Designing a nanobody against a Bacteroidota DUF721 domain-containing protein

The site on this DUF721 domain-containing protein is a largely helical surface where aliphatic side chains lie among charged residues and serines. A binder has to cover the greasy parts without stranding the polar groups beside them.

Target sequence: MRRNKTITLGEALSDLIREYRLGPGLKEATVIGIWESIAGKVITARTKKTYLKDGVLHIYLTSSVVRNELMMLRESLKAQINSRAGEEVIREIMLH

Starting nanobody: QVQLQESGGGLVQAGGSLRLSCAASGRTDDVYKMGWFRQAPGTEREFVAAIYVDMGISYYADSVKGRFTISIDKAKNTVYLQMNSLKPEDTAVYYCAARVLTASDGAYDYWGQGTQVTVSS

Predicted starting complex, target first:
């Protein structure tokens, strides 16, 4: 037992996904939490619902401006989410 | 409602560097993107660089990619433009812009007054 106090939240989330192989609901909640942390409050306030199915993160937006902005950023966002998770947790983002 | 103040412009020789700053004040809660535009005499205002305030994702015009870097200090509501390897073609008035979401599912841009950058050969 050494310096366990220095792990980050991101490291803890990544370990949880890998080590336990938890059911779809917990993986979904973890991925959604990462997404919301990345997106921030302004964009999250314009989301209606978000879910993960078959490796696709579905995001429903109440603002067409936000949807159009995010459409251009999909690859960057996918890379950021997977990087924060420490593995490929999503393969695609679908914006509605 | 959002006020933007640019600083850091000036005269610099080709190959040199400058760092511009843009401080945002007022009702900044709905600002989700900030960026830089520039306008040389006799030309239209052109995009330079932008950054998403919370996501930290940035993007650049092709003409400055690899030479300019945009960054943000969220605690200070301040955006920076580090300009390296400056060329005479970079001479322009540089404007800071902030984009907010409106209540009616739109966007509105606030602009600063601009800061002059002059690159001599």
């Amino acid at each position: 037992m050494r310096r366990n106090k220095t792990i980050t939240l991101g490291e803890a989330l990544s370990d949880l996904i890998r080590e336990y192989r938890l059911g779809p609901g917990l993986k979904e909640a973890t991925v959604i939490g990462i997404w919301e942390s990345i997106a921030g409050k302004v964009i999250t306030a314009r989301t209606k619902k978000t879910y993960l199915k078959d490796g696709v993160l579905h995001i429903y937006l109440t603002s067409s401006v936000v949807r159009n902005e995010l459409m251009m950023l999909r690859e960057s966002l996918k890379a950021q989410i997977n990087s924060r998770a420490g593995e490929e947790v999503i393969r695609e983002i679908m914006l509605h | 409602q959002v006020q933007l103040q640019e600083s850091g412009g000036g005269l610099v020789q080709a190959g040199g560097s400058l760092r511009l700053s843009c401080a945002a004040s007022g009702r900044t809660d709905d600002v989700y993107k900030m960026g830089w535009f520039r306008q040389a005499p006799g030309t239209e205002r052109e995009f330079v660089a932008a950054i998403y305030v919370d996501m930290g994702i940035s993007y650049y015009a092709d003409s400055v990619k690899g030479r300019f870097t945009i960054s943000i200090d969220k605690a200070k509501n301040t955006v920076y433009l580090q300009m390296n390897s400056l060329k005479p073609e970079d001479t322009a008035v540089y404007y800071c812009a902030a984009r907010v979401l409106t209540a009616s599912d739109g966007a509105y841009d606030y602009w600063g007054q601009g800061t002059q950058v002059t690159v001599s050969s």

Numbering is sequential along each chain, rather than by an antibody scheme. All structures and binding changes here were predicted by computation, not observed.

The nanobody began with all three CDRs engaged. Its Y32, K33, Y52 and R99 converged on target E69, while M55 and I57 lay against hydrophobic helix faces. In CDR3, L101 sat by target V42 and V66, and D105 met S63 and S64.

1. For M55N, the computed result was much weaker binding. The CDR2 methionine had reached target I38, A39, I43, L70, L73 and L77. Asparagine touched only I38, hydrogen bonding to its backbone, apparently poor compensation for uncovering a hydrophobic pocket.

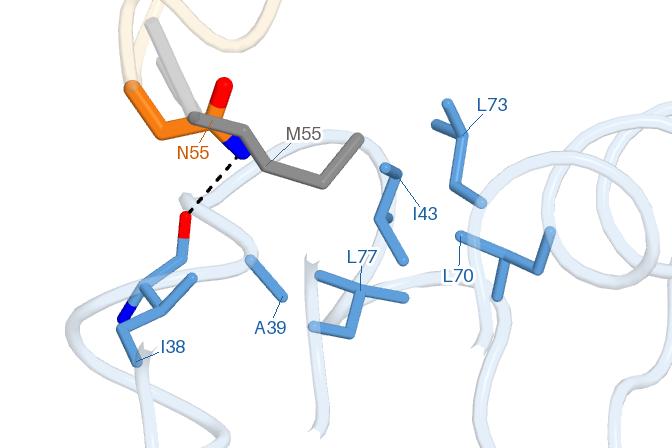
M55N by target I38, A39, I43, L70, L73 and L77, with the old side chain gray, the new one orange and target residues blue. Each close-up shows one of several predicted models, with close polar atoms joined by dashes; the text follows the consensus of the predictions, so the two can differ.

2. Compared with the working design, D105I showed a large loss of predicted affinity. Aspartate had hydrogen bonded to target S63 and S64, including the S64 backbone. Isoleucine cannot accept such bonds, a plausible cause, though the variant could not be placed reliably.

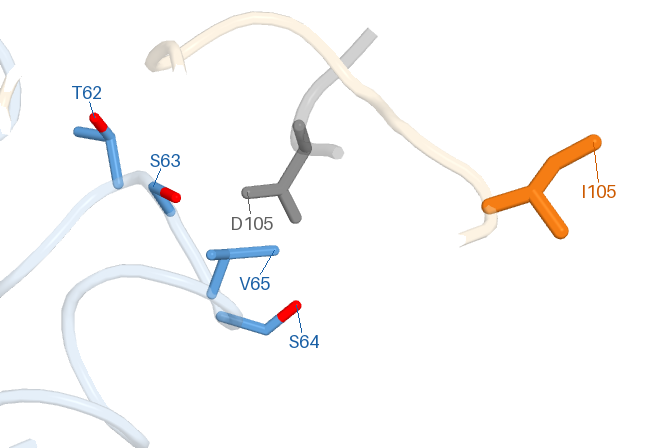
D105I laid onto the earlier design's pose, near target S63 and S64.

3. L101S greatly weakened modelled binding. Leucine had nestled among target V42, R46, V65 and V66. Small, polar serine presumably could not cover those valines, and no trustworthy binding geometry emerged.

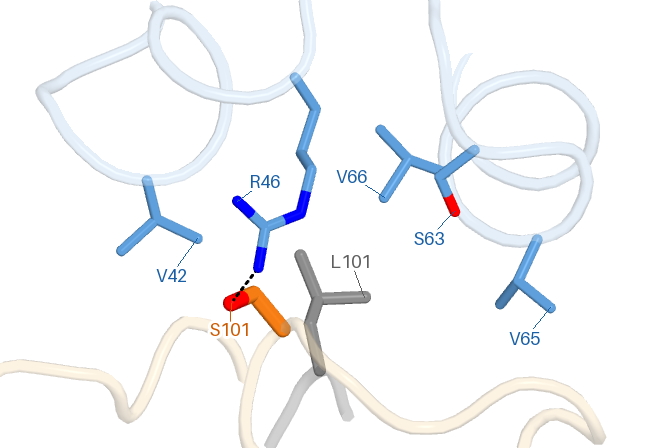
L101S near target V42, R46, V65 and V66.

4. The L101A change was predicted to hurt binding badly. Its placement was also uncertain. Since alanine is nonpolar, serine's hydroxyl was unlikely to be the whole problem; the valine patch seemed to need leucine's bulk.

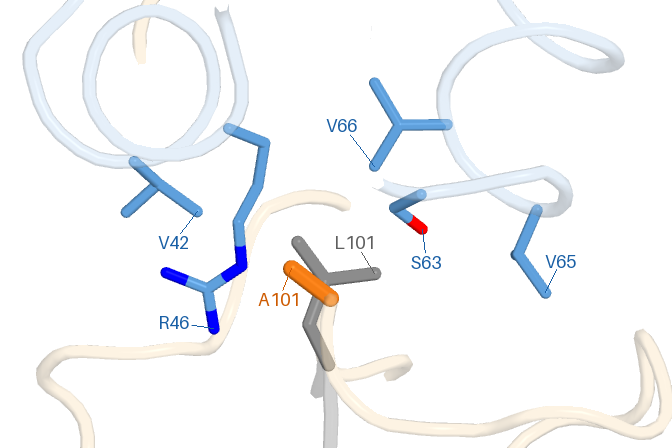
L101A near target V42, R46, V65 and V66.

5. Next came R99H, which was expected to weaken binding. Arginine had formed a salt bridge with target E69, whereas histidine, shorter and mostly neutral, made no lasting contact. Binder Y32 also lost target V42, although A107 picked up V65.

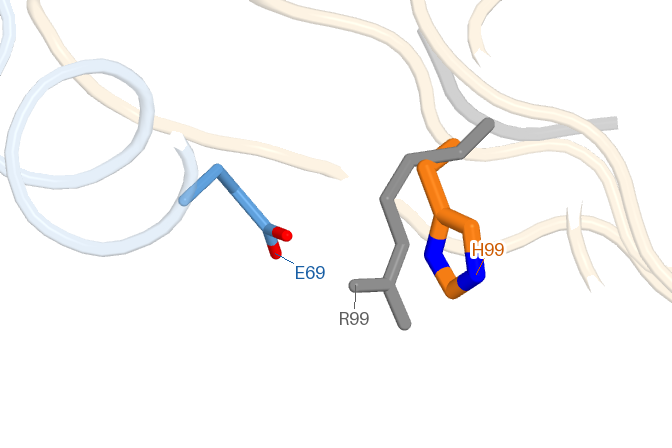
R99H beside target E69.

6. M55A was evaluated, and the prediction was unfavorable. Alanine only grazed target I38 and Q80, leaving methionine's pocket empty. It cost less than asparagine had, perhaps because it brought no polar group to that greasy surface.

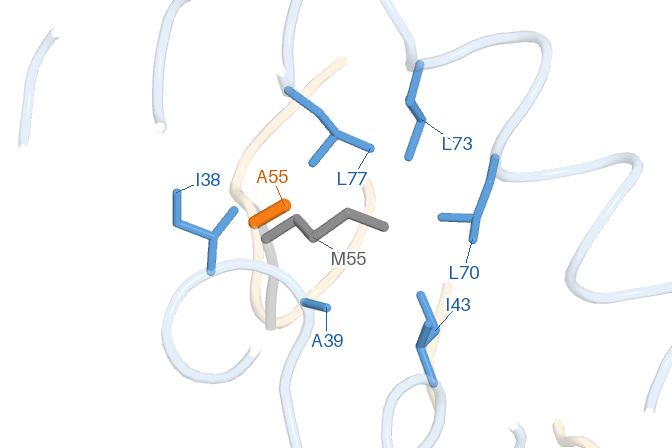
M55A by target I38, I43, L70, L73 and L77.

7. For Y32H, the calculation gave weaker binding. The CDR1 tyrosine had contacted target V42 and E69, hydrogen bonding to the latter. Histidine kept that bond and touched V42 and I43. Binder D54 gained backbone partners in target K41 and V42, but Y52 lost its bond to E69. These mixed changes offered no clear explanation.

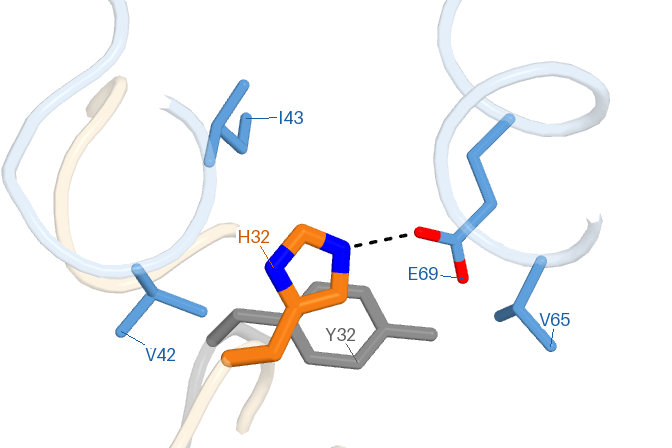
Y32H among target V42, I43, V65 and E69.

8. Relative to the working design, Y52E showed a steep drop in predicted affinity. Tyrosine had rested against target E69 and L73 and hydrogen bonded to E69. Glutamate still reached L73 but set a negative charge beside E69, probably trading attraction for repulsion.

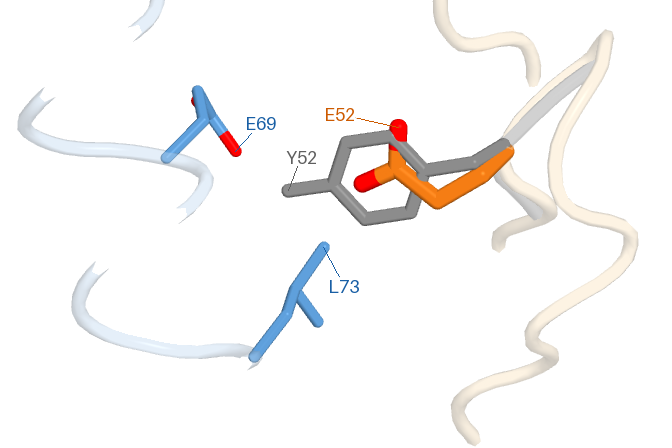
Y52E beside target E69 and L73.

9. M55I strengthened computed binding. Isoleucine retained target I38, A39, I43 and L77 but gave up L70 and L73, and binder I57 lost Q80. Extra contact therefore did not explain the gain; a stiffer, branched side chain may have settled into the pocket at less cost than flexible methionine. M55I joined the working design.

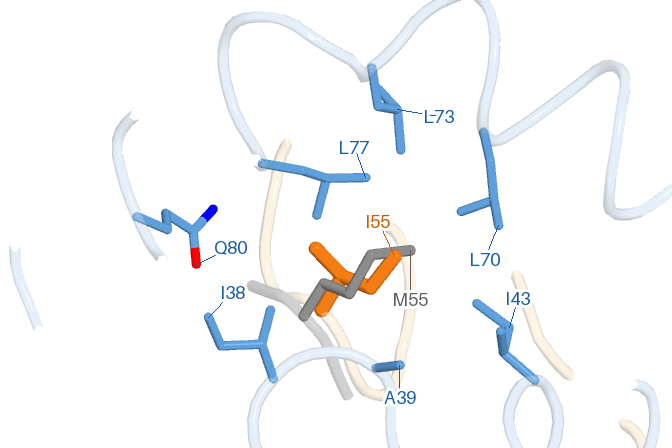
M55I by target I38, A39, I43, L70, L73 and L77.

10. The D30Y change was predicted to be about neutral for binding. In the working design, this CDR1 aspartate formed a salt bridge with target R46, while tyrosine merely brushed V42. The bridge evidently contributed little, and D30 stayed.

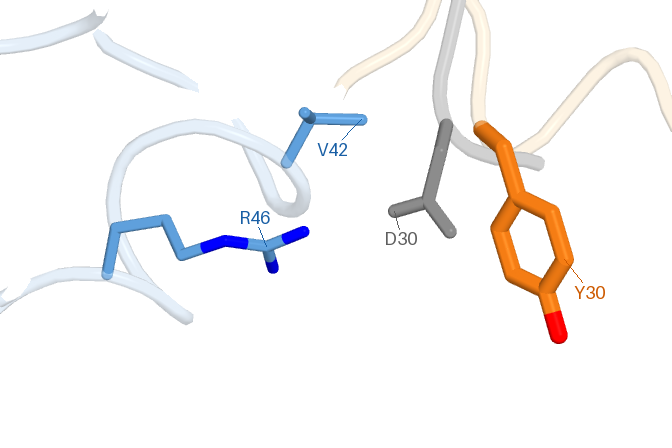
D30Y near target V42 and R46.

11. Then came K33N, which was expected to weaken binding severely. Lysine had paired with target E69, and asparagine has neither its charge nor its reach. Losing that salt bridge was the likely cause, though the variant's orientation was unresolved.

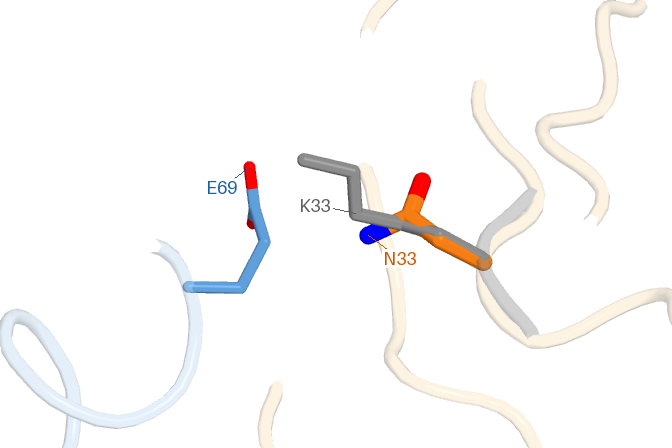
K33N beside target E69.

12. D105G was assessed, and the computed verdict was unfavorable. Aspartate's bonds to target S63 and S64 gave way to a backbone hydrogen bond to S63, and binder L101 lost V65. The penalty was milder than with isoleucine in round 2, suggesting that this polar loop tolerated a gap better than greasy bulk.

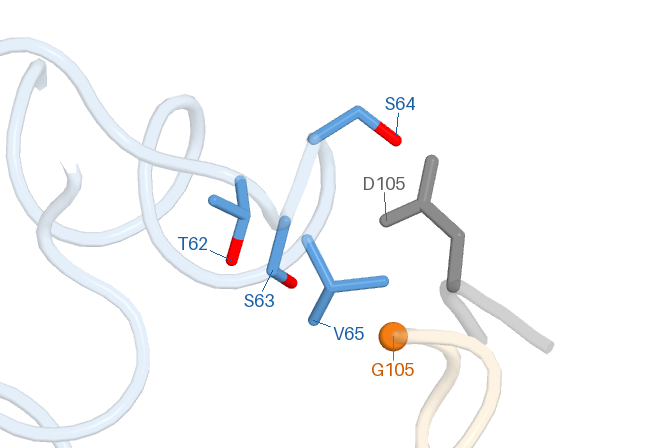
D105G by target T62, S63, S64 and V65.

13. For Y52K, the computed result was far weaker binding. Lysine might have paired with target E69, yet no dependable arrangement was found. With both charges faring badly, the position appeared to need tyrosine's combination of a ring against L73 and a hydroxyl for E69.

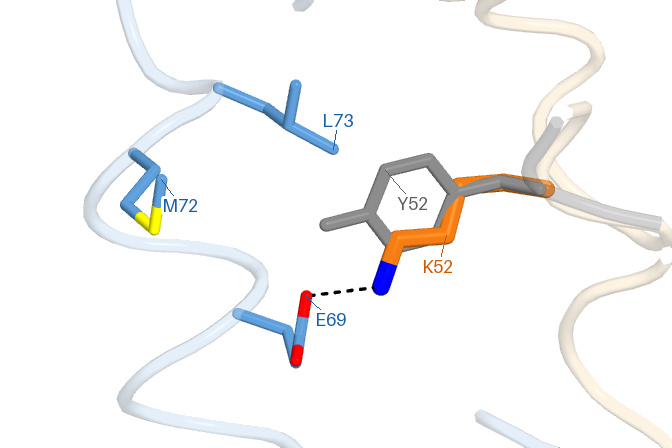
Y52K near target E69, M72 and L73.

14. Against the working design, L101E showed a large loss of predicted affinity. The variant had no convincing placement. Although target R46 was nearby, putting a carboxylate among V42, V65 and V66 probably cost more than any ion pair could repay.

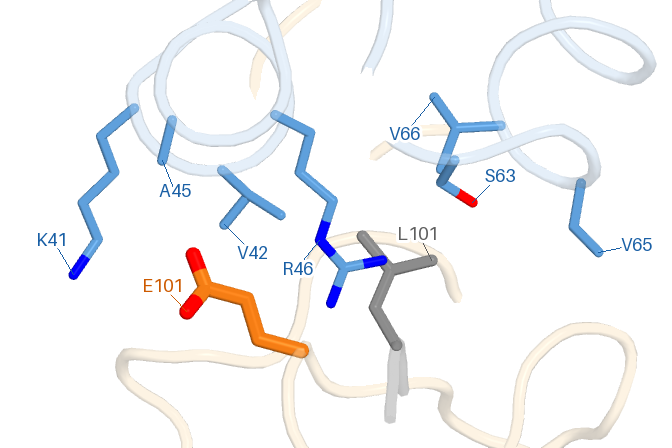
L101E near target V42, R46, V65 and V66.

15. Y32K sharply weakened modelled binding. Tyrosine's contacts with target V42 and E69 could not be compared, because the new complex was poorly defined. Another cation may have been unwelcome on a partly hydrophobic surface where binder K33 and R99 already served E69.

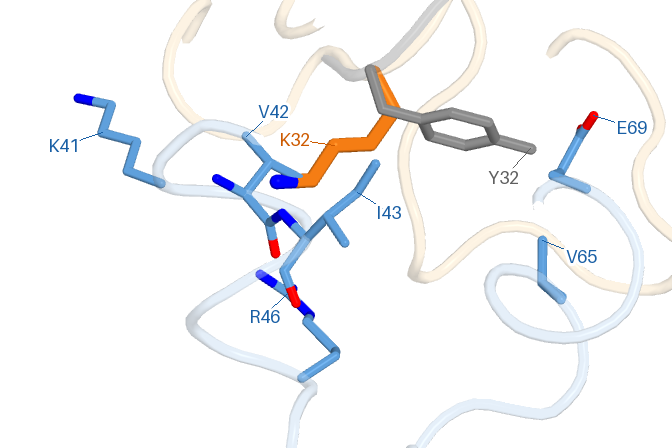
Y32K laid onto the earlier design's pose, near target V42, I43 and E69.

16. The I57L change was predicted to hurt binding. Both isomers lay against target L73 and S76, so the contacts did not explain the difference. Isoleucine's branching may simply have suited the local CDR2 backbone better.

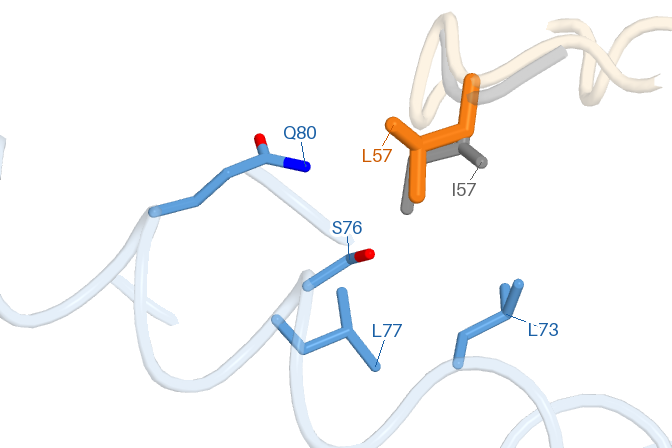
I57L by target L73, S76, L77 and Q80.

17. Next was L101M, which was expected to weaken binding. Methionine kept target V42, R46 and V66, lost V65, and added I43, S63 and a backbone hydrogen bond to R46. Meanwhile binder D105 gained T62 but lost hydrogen bonds to the serine side chains. Hydrophobic bulk apparently made this the mildest substitution at 101, but its longer shape seemed to unsettle CDR3.

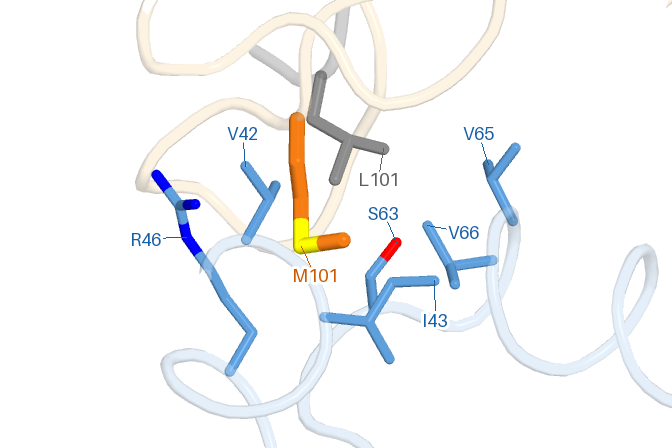
L101M among target V42, I43, R46, S63, V65 and V66.

18. Y32L was evaluated, and the prediction was favorable. Leucine gave up target V42 and the hydrogen bond to E69, resting instead against I43 and E69. Binder K33 added close contact with E69 and the T102 backbone bonded to target R46, while D105 lost its bond to S63. Given the histidine and lysine results, compact hydrophobic contact seemed more useful here than another polar partner for E69. Y32L joined the working design.

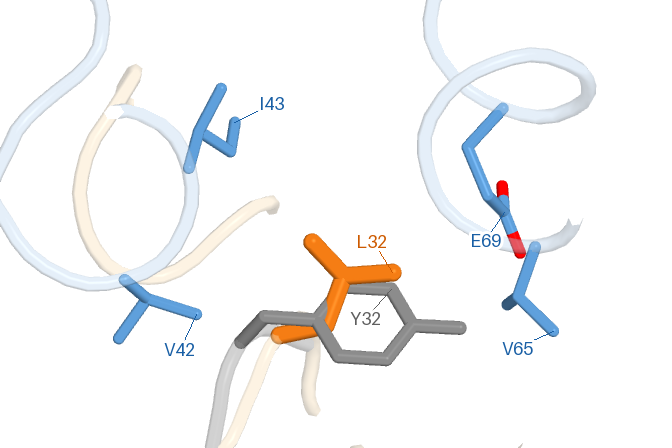
Y32L among target V42, I43, V65 and E69.

19. For I55F, the calculation gave weaker binding. Phenylalanine kept isoleucine's contacts with target A39, I43 and L77 and extended to W35, I38, L70 and L73, but binder L32 lost I43. The ring may have overfilled the pocket at its neighbor's expense, and I55 stayed.

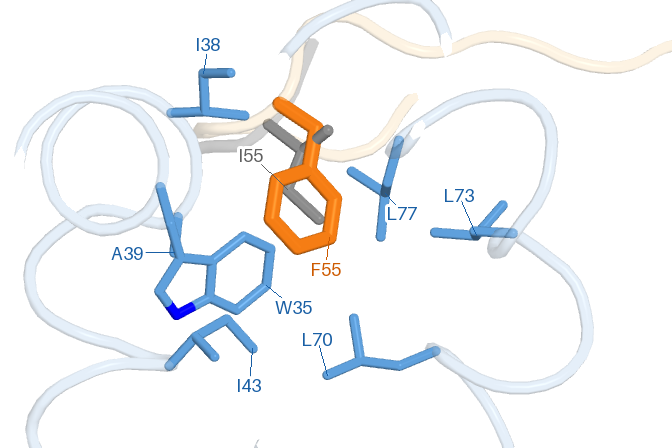
I55F by target W35, I38, A39, I43, L70, L73 and L77.

The best design carried M55I and Y32L. It was predicted to bind far better than the starting nanobody, with a confidently modelled interface.

Final sequence: QVQLQESGGGLVQAGGSLRLSCAASGRTDDVLKMGWFRQAPGTEREFVAAIYVDIGISYYADSVKGRFTISIDKAKNTVYLQMNSLKPEDTAVYYCAARVLTASDGAYDYWGQGTQVTVSS

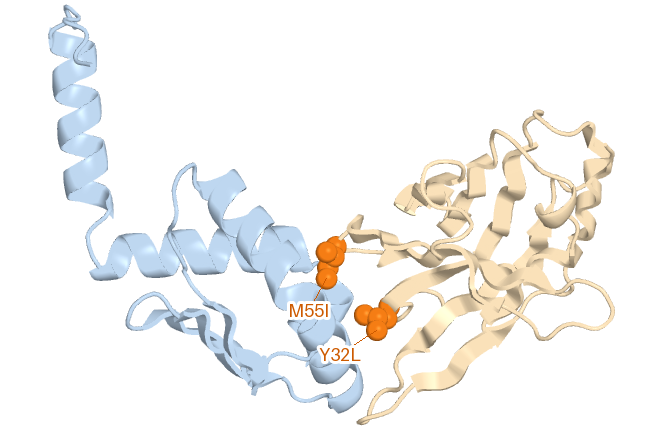
The whole final complex, with the target pale blue, the binder pale orange and the side chains that differ from the start as orange spheres.

For this target, the predictions favor well-fitted aliphatic side chains around a polar center. That center is target E69, served by the positive charges of binder K33 and R99 and by the hydroxyl of Y52, whose ring also covers L73. In CDR3, binder D105 supplies hydrogen bond acceptors to the target's serine-bearing loop, whereas the CDR1 salt bridge from D30 to target R46 appears dispensable.

Around these, the preferred binder residues are leucine at 32 against target I43, isoleucine at 55 against A39, I43 and L77, isoleucine at 57 along L73 and S76, and leucine at 101 among V42, V65 and V66. The predictions argue against small or polar residues at 55 and 101, lysine or histidine at 32, either charge at 52, and removing the charges at 33, 99 or 105. They also discourage size for its own sake: phenylalanine at 55 and methionine at 101 each reached more of the target, yet lowered predicted affinity.